The target is an XRE family transcriptional regulator from Microbacteriaceae.

Target sequence: MRVNKQGAQVATLAVNENNLERIRAGRTIKDFAAELSVDASTVSRLVSGKAEPGPRIIAALLDTYPYPFDYFFRVTDAA

Starting minibinder sequence: MSEEEAEKMLKEMEKLLKEFERNGGLNFDPEFLEKFKKYVESAPPAVLYQLGIQGNHEFFKRLLKIVLS

This is the structural model for those sequences.
Amino acid sequence: MRVNKQGAQVATLAVNENNLERIRAGRTIKDFAAELSVDASTVSRLVSGKAEPGPRIIAALLDTYPYPFDYFFRVTDAA
Amino acid sequence: MSEEEAEKMLKEMEKLLKEFERNGGLNFDPEFLEKFKKYVESAPPAVLYQLGIQGNHEFFKRLLKIVLS
Repeated sequence: MRVNKQGAQVATLAVNENNLERIRAGRTIKDFAAELSVDASTVSRLVSGKAEPGPRIIAALLDTYPYPFDYFFRVTDAA
Repeated sequence: MSEEEAEKMLKEMEKLLKEFERNGGLNFDPEFLEKFKKYVESAPPAVLYQLGIQGNHEFFKRLLKIVLS
């Protein structure tokens, strides 16, 4: 039901690196971003771990590929 | 955002998603869409993640696409 049962802890969202790499299949960040119809800089920051995925990239992945939400992402217990 | 605020937001967004679902994804009321859009723009990614798990995947994708397009 709830993802986080730890009371005051703040859950954060992280990519599933292995599954995102499978989806990218060795393409450049530019080509991957073009397929998603999002900015390459956004995709680059996400792939390098410098940004938490936002709603636009979440929607793009869900729309572009036929995988469930938890295939793309993991929720962690701490920030 | 506190856990309580995030949980409340999740429940409100789930309610809106279920209303969209109940109408077969055919209700394009601008006030409804704007309300959901504002939640999507302010929600932490973890809230969107949980909504995607709990909710109907196809209707969630449709509604996101409409409000973010």

All structures here are computed, and every effect on binding is a prediction that no experiment has checked.

Design 1 makes the edit L48M in helix 3 of the binder. The starting sequence, which serves as the running best, has no reliable placement on the target, so L48 has no known partners. The variant is expected to bind about as well and remains unplaced. Trading one medium-sized hydrophobic side chain for another may change too little to matter, and the edit is not kept.

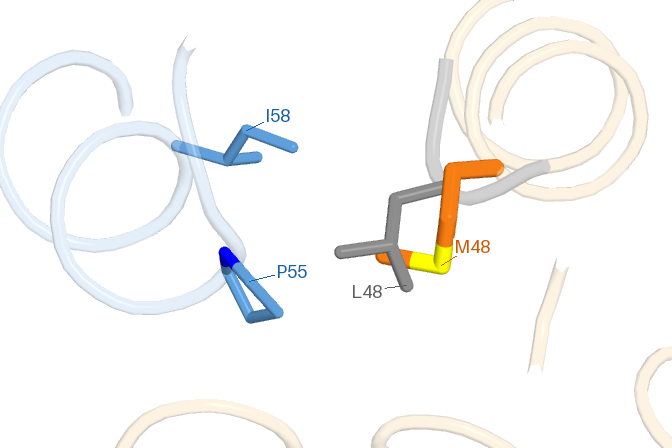
The binder's L48M edit near target P55 and I58, with the old side chain in gray, the new one in orange and target residues in blue. These views use one predicted model apiece and draw its polar contacts as dashes; the text follows the consensus of the predictions, so the two can differ.

Design 2 tries Q50D, also in helix 3, where the binder's glutamine has no assignable contacts. Predicted binding is essentially unchanged. The added negative charge does not settle the binder onto the target, and the starting sequence stays the running best.

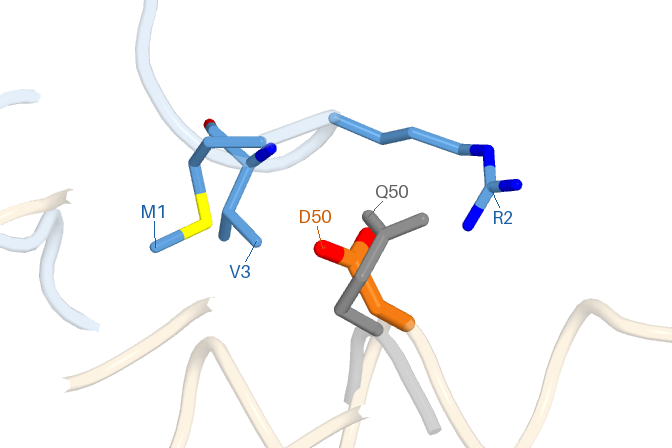
Binder edit Q50D with target M1, R2 and V3.

Design 3 pairs Y49T in helix 3 with K61Q in helix 4, again with no trustworthy contacts for the old residues. This is expected to be a weaker binder, and both edits are dropped. Its placement is still uncertain. Losing an aromatic ring or a positive charge could be the cost, but the two cannot be separated.

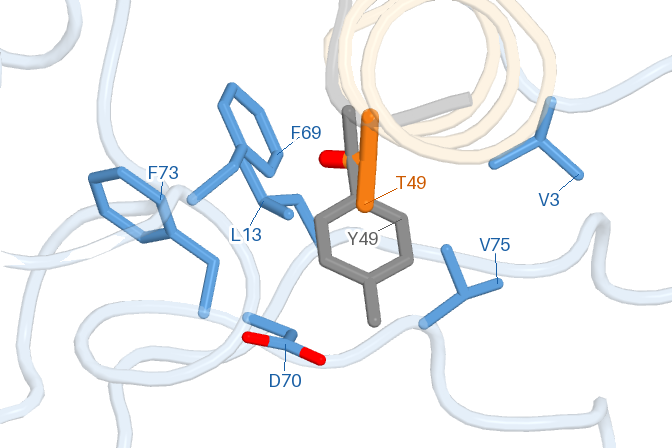
Binder edit Y49T with target V3, L13, F69, D70, F73 and V75.

Design 4 puts an aromatic ring on helix 1 through E7F, replacing a glutamate whose partners are unknown. The binder is expected to be neither stronger nor weaker. The extra hydrophobic surface yields no dependable binding mode, so E7 stays.

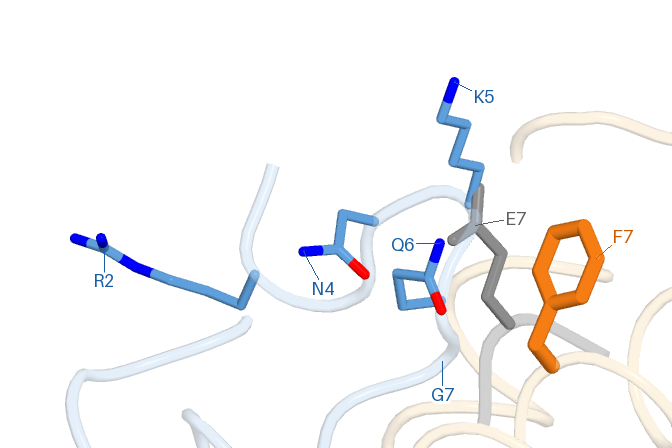
Binder edit E7F with target R2, N4, K5, Q6 and G7.

Design 5 combines P45L in helix 3 and F60V in helix 4, neither of which has defined contacts in the running best. A weaker binder is expected, and the pair is set aside. With the variant also unplaced, contacts offer no explanation, though removing a rigid proline or a large ring might disturb the binder's own shape.

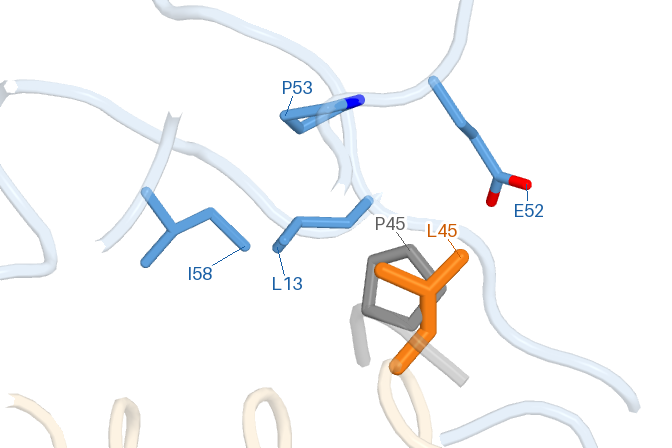
Binder edit P45L with target L13, E52, P53 and I58.

Design 6 brings together Q50L in helix 3 and L68F in helix 4, with the old residues' partners likewise unknown. It is expected to be a stronger binder and becomes the running best. The complex now has a credible arrangement: binder F68 rests against target P55, R56 and A59, while binder L50 grazes target R2. Added hydrophobic surface plausibly helps seat the binder, although neither edit can take the credit alone.

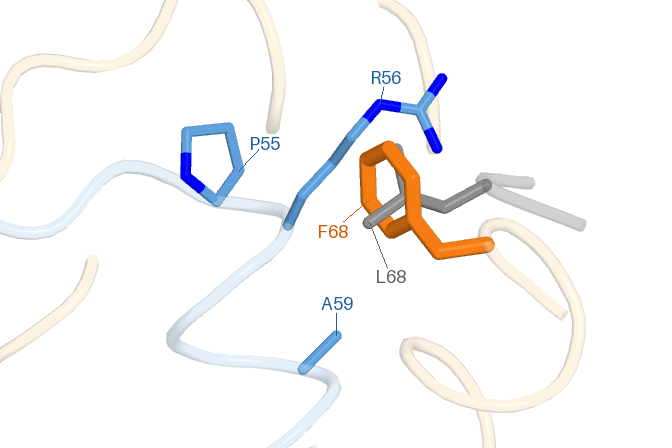
Binder edit L68F with target P55, R56 and A59.

Design 7 makes P45D and A46S in helix 3, along with H57W in helix 4. In the running best, binder P45 lies against target L13 and E52, while binder A46 and H57 have no lasting contacts. The result is expected to be a weaker binder, and none of the edits is kept. The defined placement is lost. An aspartate would suit neither the nonpolar L13 nor the acidic E52, which makes P45D a reasonable suspect, but the other edits may contribute.

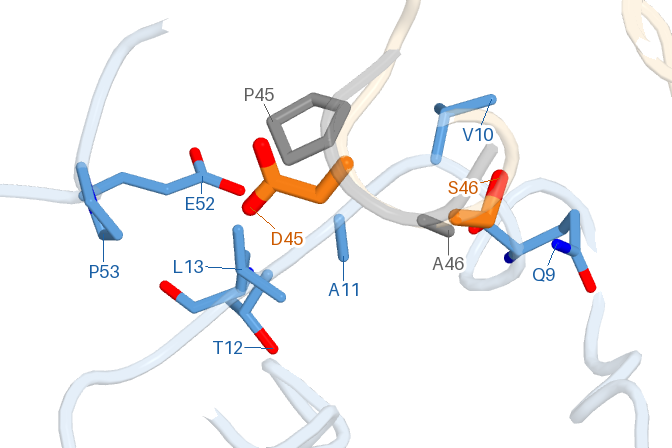
Binder edits P45D and A46S, overlaid on the earlier design's pose, with target residues including V10, A11, L13 and E52.

Design 8 tests E3L in helix 1 with H57F in helix 4. Binder E3 touches target R2 and hydrogen bonds to target N4, whereas binder H57 has no regular partner. This variant is expected to bind more weakly, so the running best stands. It can no longer be placed reliably. Losing the hydrogen bond may matter in this particular sequence, but the pair says little about either edit alone.

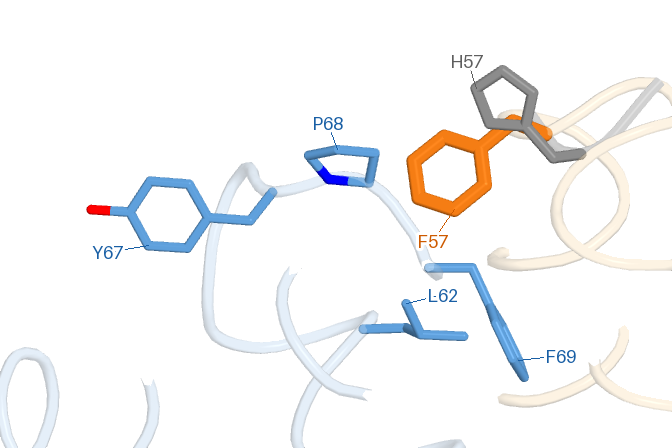
Binder edit H57F with target L62, Y67, P68 and F69.

Design 9 combines E3L with V40A in helix 2 and F68L, a return to the original leucine. Beforehand, binder E3 meets target R2 and N4, binder V40 leans on target P55, and binder F68 covers target P55, R56 and A59. A stronger binder is expected, and all three edits enter the running best.

Binder L3 now meets target A8, A40 only brushes target P55, and L68 holds on to target P55 and R56. Elsewhere, binder Y49 loses contact with target R74. Since E3L also appears in a design predicted to be weaker, its surroundings seem to matter. Perhaps the smaller side chains at 40 and 68 let the binder sit differently around target P55.

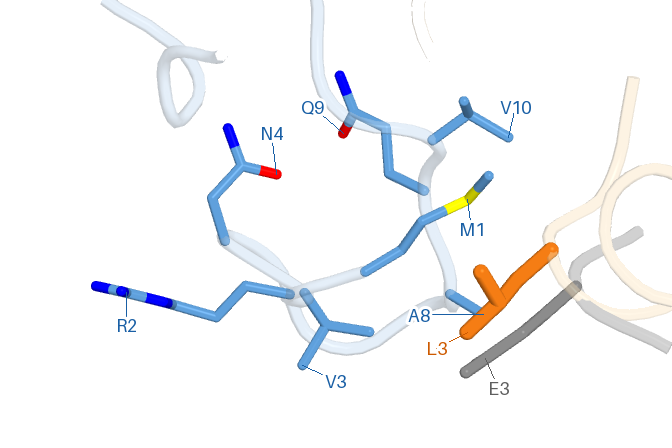
Binder edit E3L with target residues including R2, V3, N4, A8 and V10.

Design 10 applies A46V and H57F. At this stage binder A46 lightly touches target V10, A11 and L13, and binder H57 sits against target P68. The variant is expected to be a stronger binder and takes over as the running best. V46 fits against target A11 and V75, and F57 spreads across target L62, P68 and F69, although binder L3 leaves target A8. Both edits put nonpolar bulk against nonpolar surface, a likely source of the gain. H57F fares differently than in design 8, possibly because position 57 is now already within reach of the target.

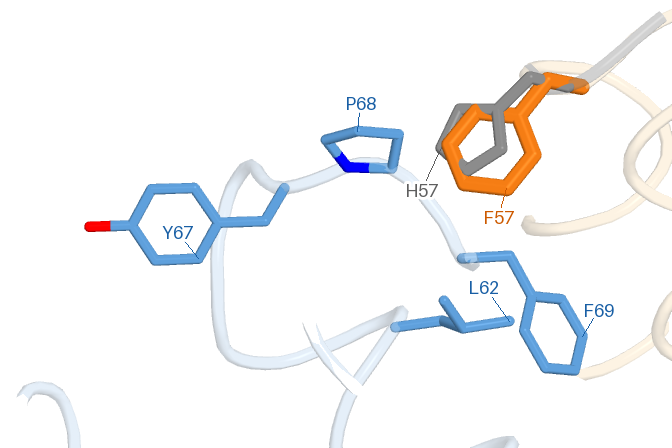
Binder edit H57F beside target L62, Y67, P68 and F69.

Design 11 makes the single edit P44Y in the loop before helix 3, where the binder's proline has no persistent target contact. It is expected to be a much weaker binder and is discarded. The model no longer finds a dependable placement. The proline's role may be structural, with its constrained backbone setting the turn that positions helix 3, or the tyrosine may simply be too large here.

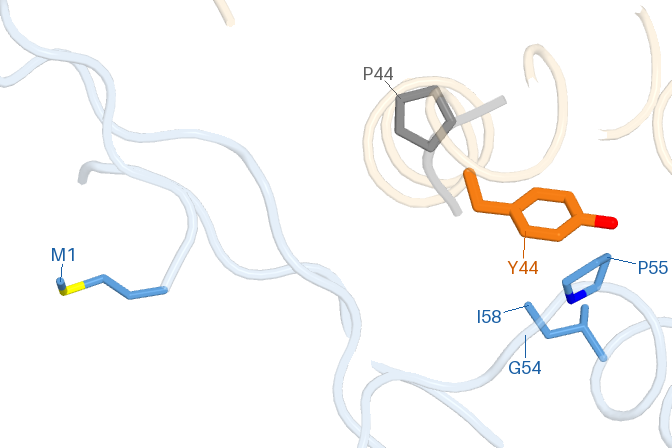
Binder edit P44Y with target M1, G54, P55 and I58.

Design 12 joins P44Q to L48F. Binder P44 still lacks a steady partner, while binder L48 nestles against target P55 and F69. Here too a far weaker binder is expected, and the running best is unchanged. The placement again becomes uncertain. Loss of the proline is common to this design and the previous one, which suggests a shared cause, though a ring at 48 could also crowd the interface.

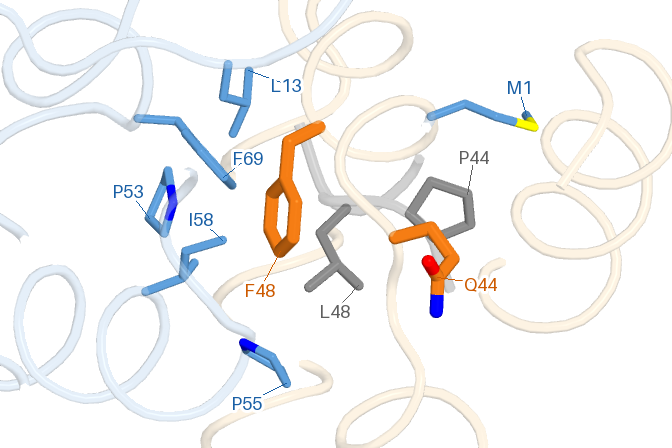
Binder edits L48F and P44Q, overlaid on the earlier design's pose, with target M1, L13, P53, P55, I58 and F69.

Design 13 adds a hydroxyl in helix 4 through F59Y, at a binder position that makes no sustained contact with the target. The variant is expected to be a stronger binder, and the edit is carried forward. Y59 has no steady target partner either, so contacts do not explain the gain. An indirect effect on the binder's own packing is possible.

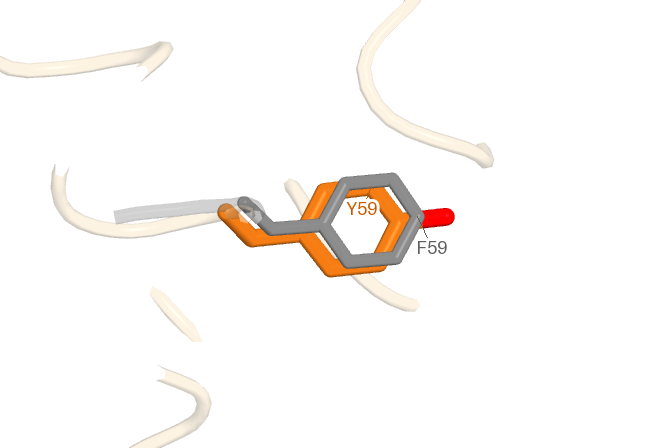
Binder edit F59Y, with no target residue near enough to be drawn.

Design 14 tries F28T in a binder loop, where the phenylalanine does not regularly meet the target. Expected binding stays level with the running best, and the edit is not adopted. T28 also stays off the interface, which probably accounts for the tolerance. Binder L3 picks up a contact with target M1, to no evident benefit.

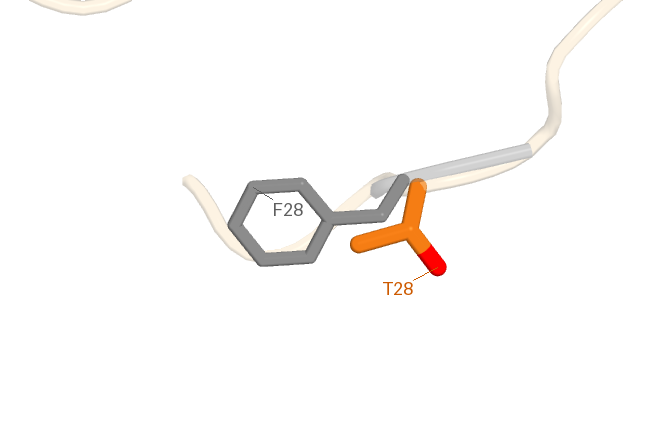
Binder edit F28T, with no target residue in drawing range.

Design 15 makes two hydrophobic swaps, V46L and L68I. Binder V46 contacts target A11 and V75, and binder L68 currently lies against target P55, R56 and A59. The pair is expected to give a much weaker binder and is dropped.

Both new side chains keep those partners, and I68 even adds a backbone hydrogen bond to target R56. However, binder E41 loses its salt bridge to R56, while binder K37 loses a presumably unfavorable approach to the same arginine. Altered side-chain shape may shift helix 2 relative to the target, but these contacts hardly account for so large a drop, and neither edit is tested alone.

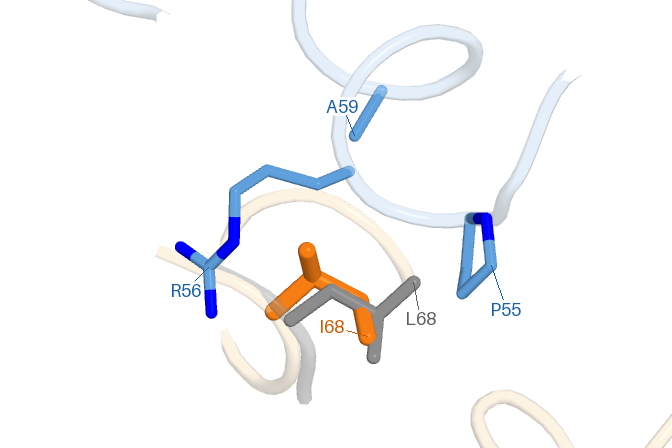
Binder edit L68I with target P55, R56 and A59.

Design 16 introduces I53K in helix 3, where the binder's isoleucine only skims target F69. This is expected to be a stronger binder and becomes the running best. K53 lies along target D70 and forms a salt bridge with it, and binder Y49 gains a hydrogen bond to the same aspartate. The likely reason is that an underused hydrophobic side chain gives way to a long, positive one that complements a nearby acid.

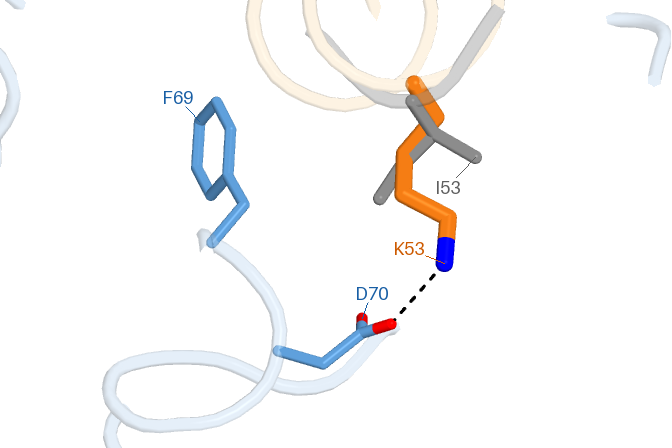
Binder edit I53K with target F69 and D70.

Design 17 reverses two charges in helix 1 with E7R and K8E, and adds G55V in a loop. Binder E7 touches target V3, while binder K8 and G55 have no consistent partners. A comparable binder is expected, so the edits are left out. R7 contacts target M1 instead, and E8 and V55 remain unengaged. Binder L3 loses its packing with target K5, as does binder K53 with target D70. These shifts appear either minor or mutually offsetting.

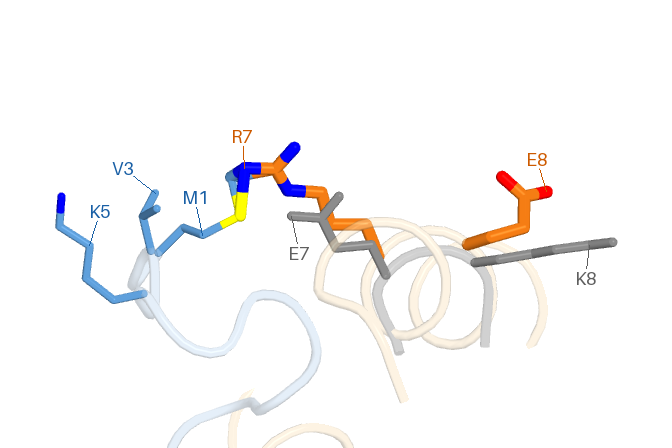
Binder edits E7R and K8E with target M1, V3 and K5.

Design 18 takes E7R alone, starting from the same contact between binder E7 and target V3. It is expected to be about as strong a binder as the running best, which stays in place. R7 again moves to target M1, and binder L3 again leaves target K5, so E7R is enough to produce those shifts. Neither charge forms a salt bridge with the target here, which may explain why the sign matters so little.

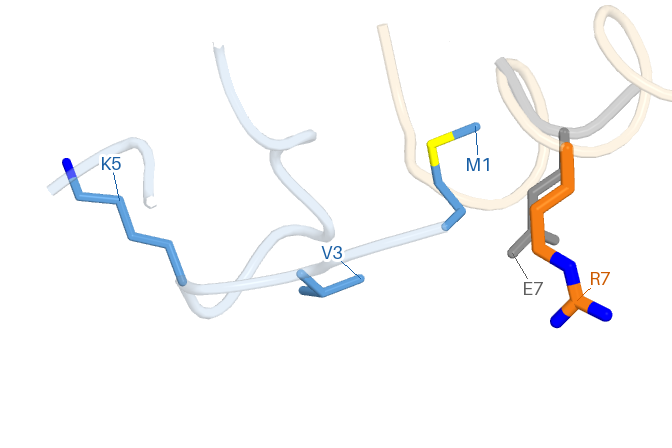
Binder edit E7R with target M1, V3 and K5.

The overall best is design 16, which is expected to be a far stronger binder than the start and has a confidently modeled interface. It carries E3L, V40A, A46V, Q50L, I53K, H57F and F59Y, with position 68 back at leucine.

Final sequence: MSLEEAEKMLKEMEKLLKEFERNGGLNFDPEFLEKFKKYAESAPPVVLYLLGKQGNFEYFKRLLKIVLS

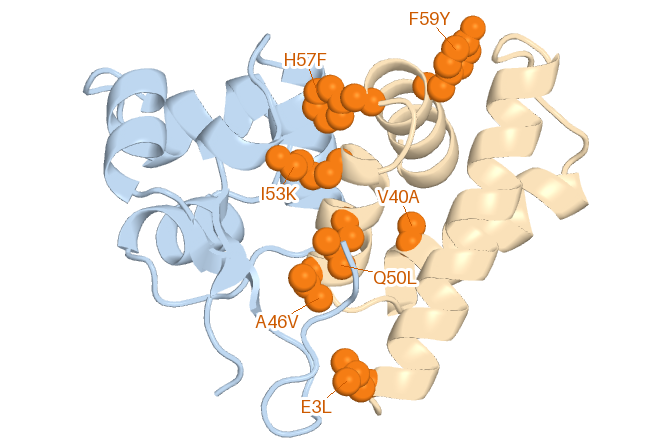
The whole final complex, with the target in pale blue, the binder in pale orange and side chains that differ from the start as orange spheres.

For this target, the predictions favor a mostly hydrophobic face on binder helices 3 and 4. On helix 3, that means a compact P45 against target L13 and E52, a modest V46 against target A11 and V75, and L48 on target P55. Binder Y49 supplies a ring for target L13, F69 and V75 and a hydrogen bond for target D70. On helix 4, aromatic F57 and F60 cover the target's L62, P68 and F69 patch, while leucines at 64 and 68 meet target A59, P55 and R56. From helix 1, nonpolar L3 reaches target V3, N4, K5 and V10.

Around that face, the models favor complementary charges: binder K53 with target D70, binder K65 with target D63, and binder E41 with target R56. Of these, only K53 is supported by an edit made alone. They also favor keeping proline at binder position 44 and having tyrosine at 59, while positions 7 and 28 tolerate the edits tried.

The predictions argue most clearly against replacing binder P44 and against combining V46L with L68I, however conservative that pair looks. More tentatively, since the evidence comes from combined edits, they discourage replacing binder P45 or removing the aromatic rings at 49 and 60.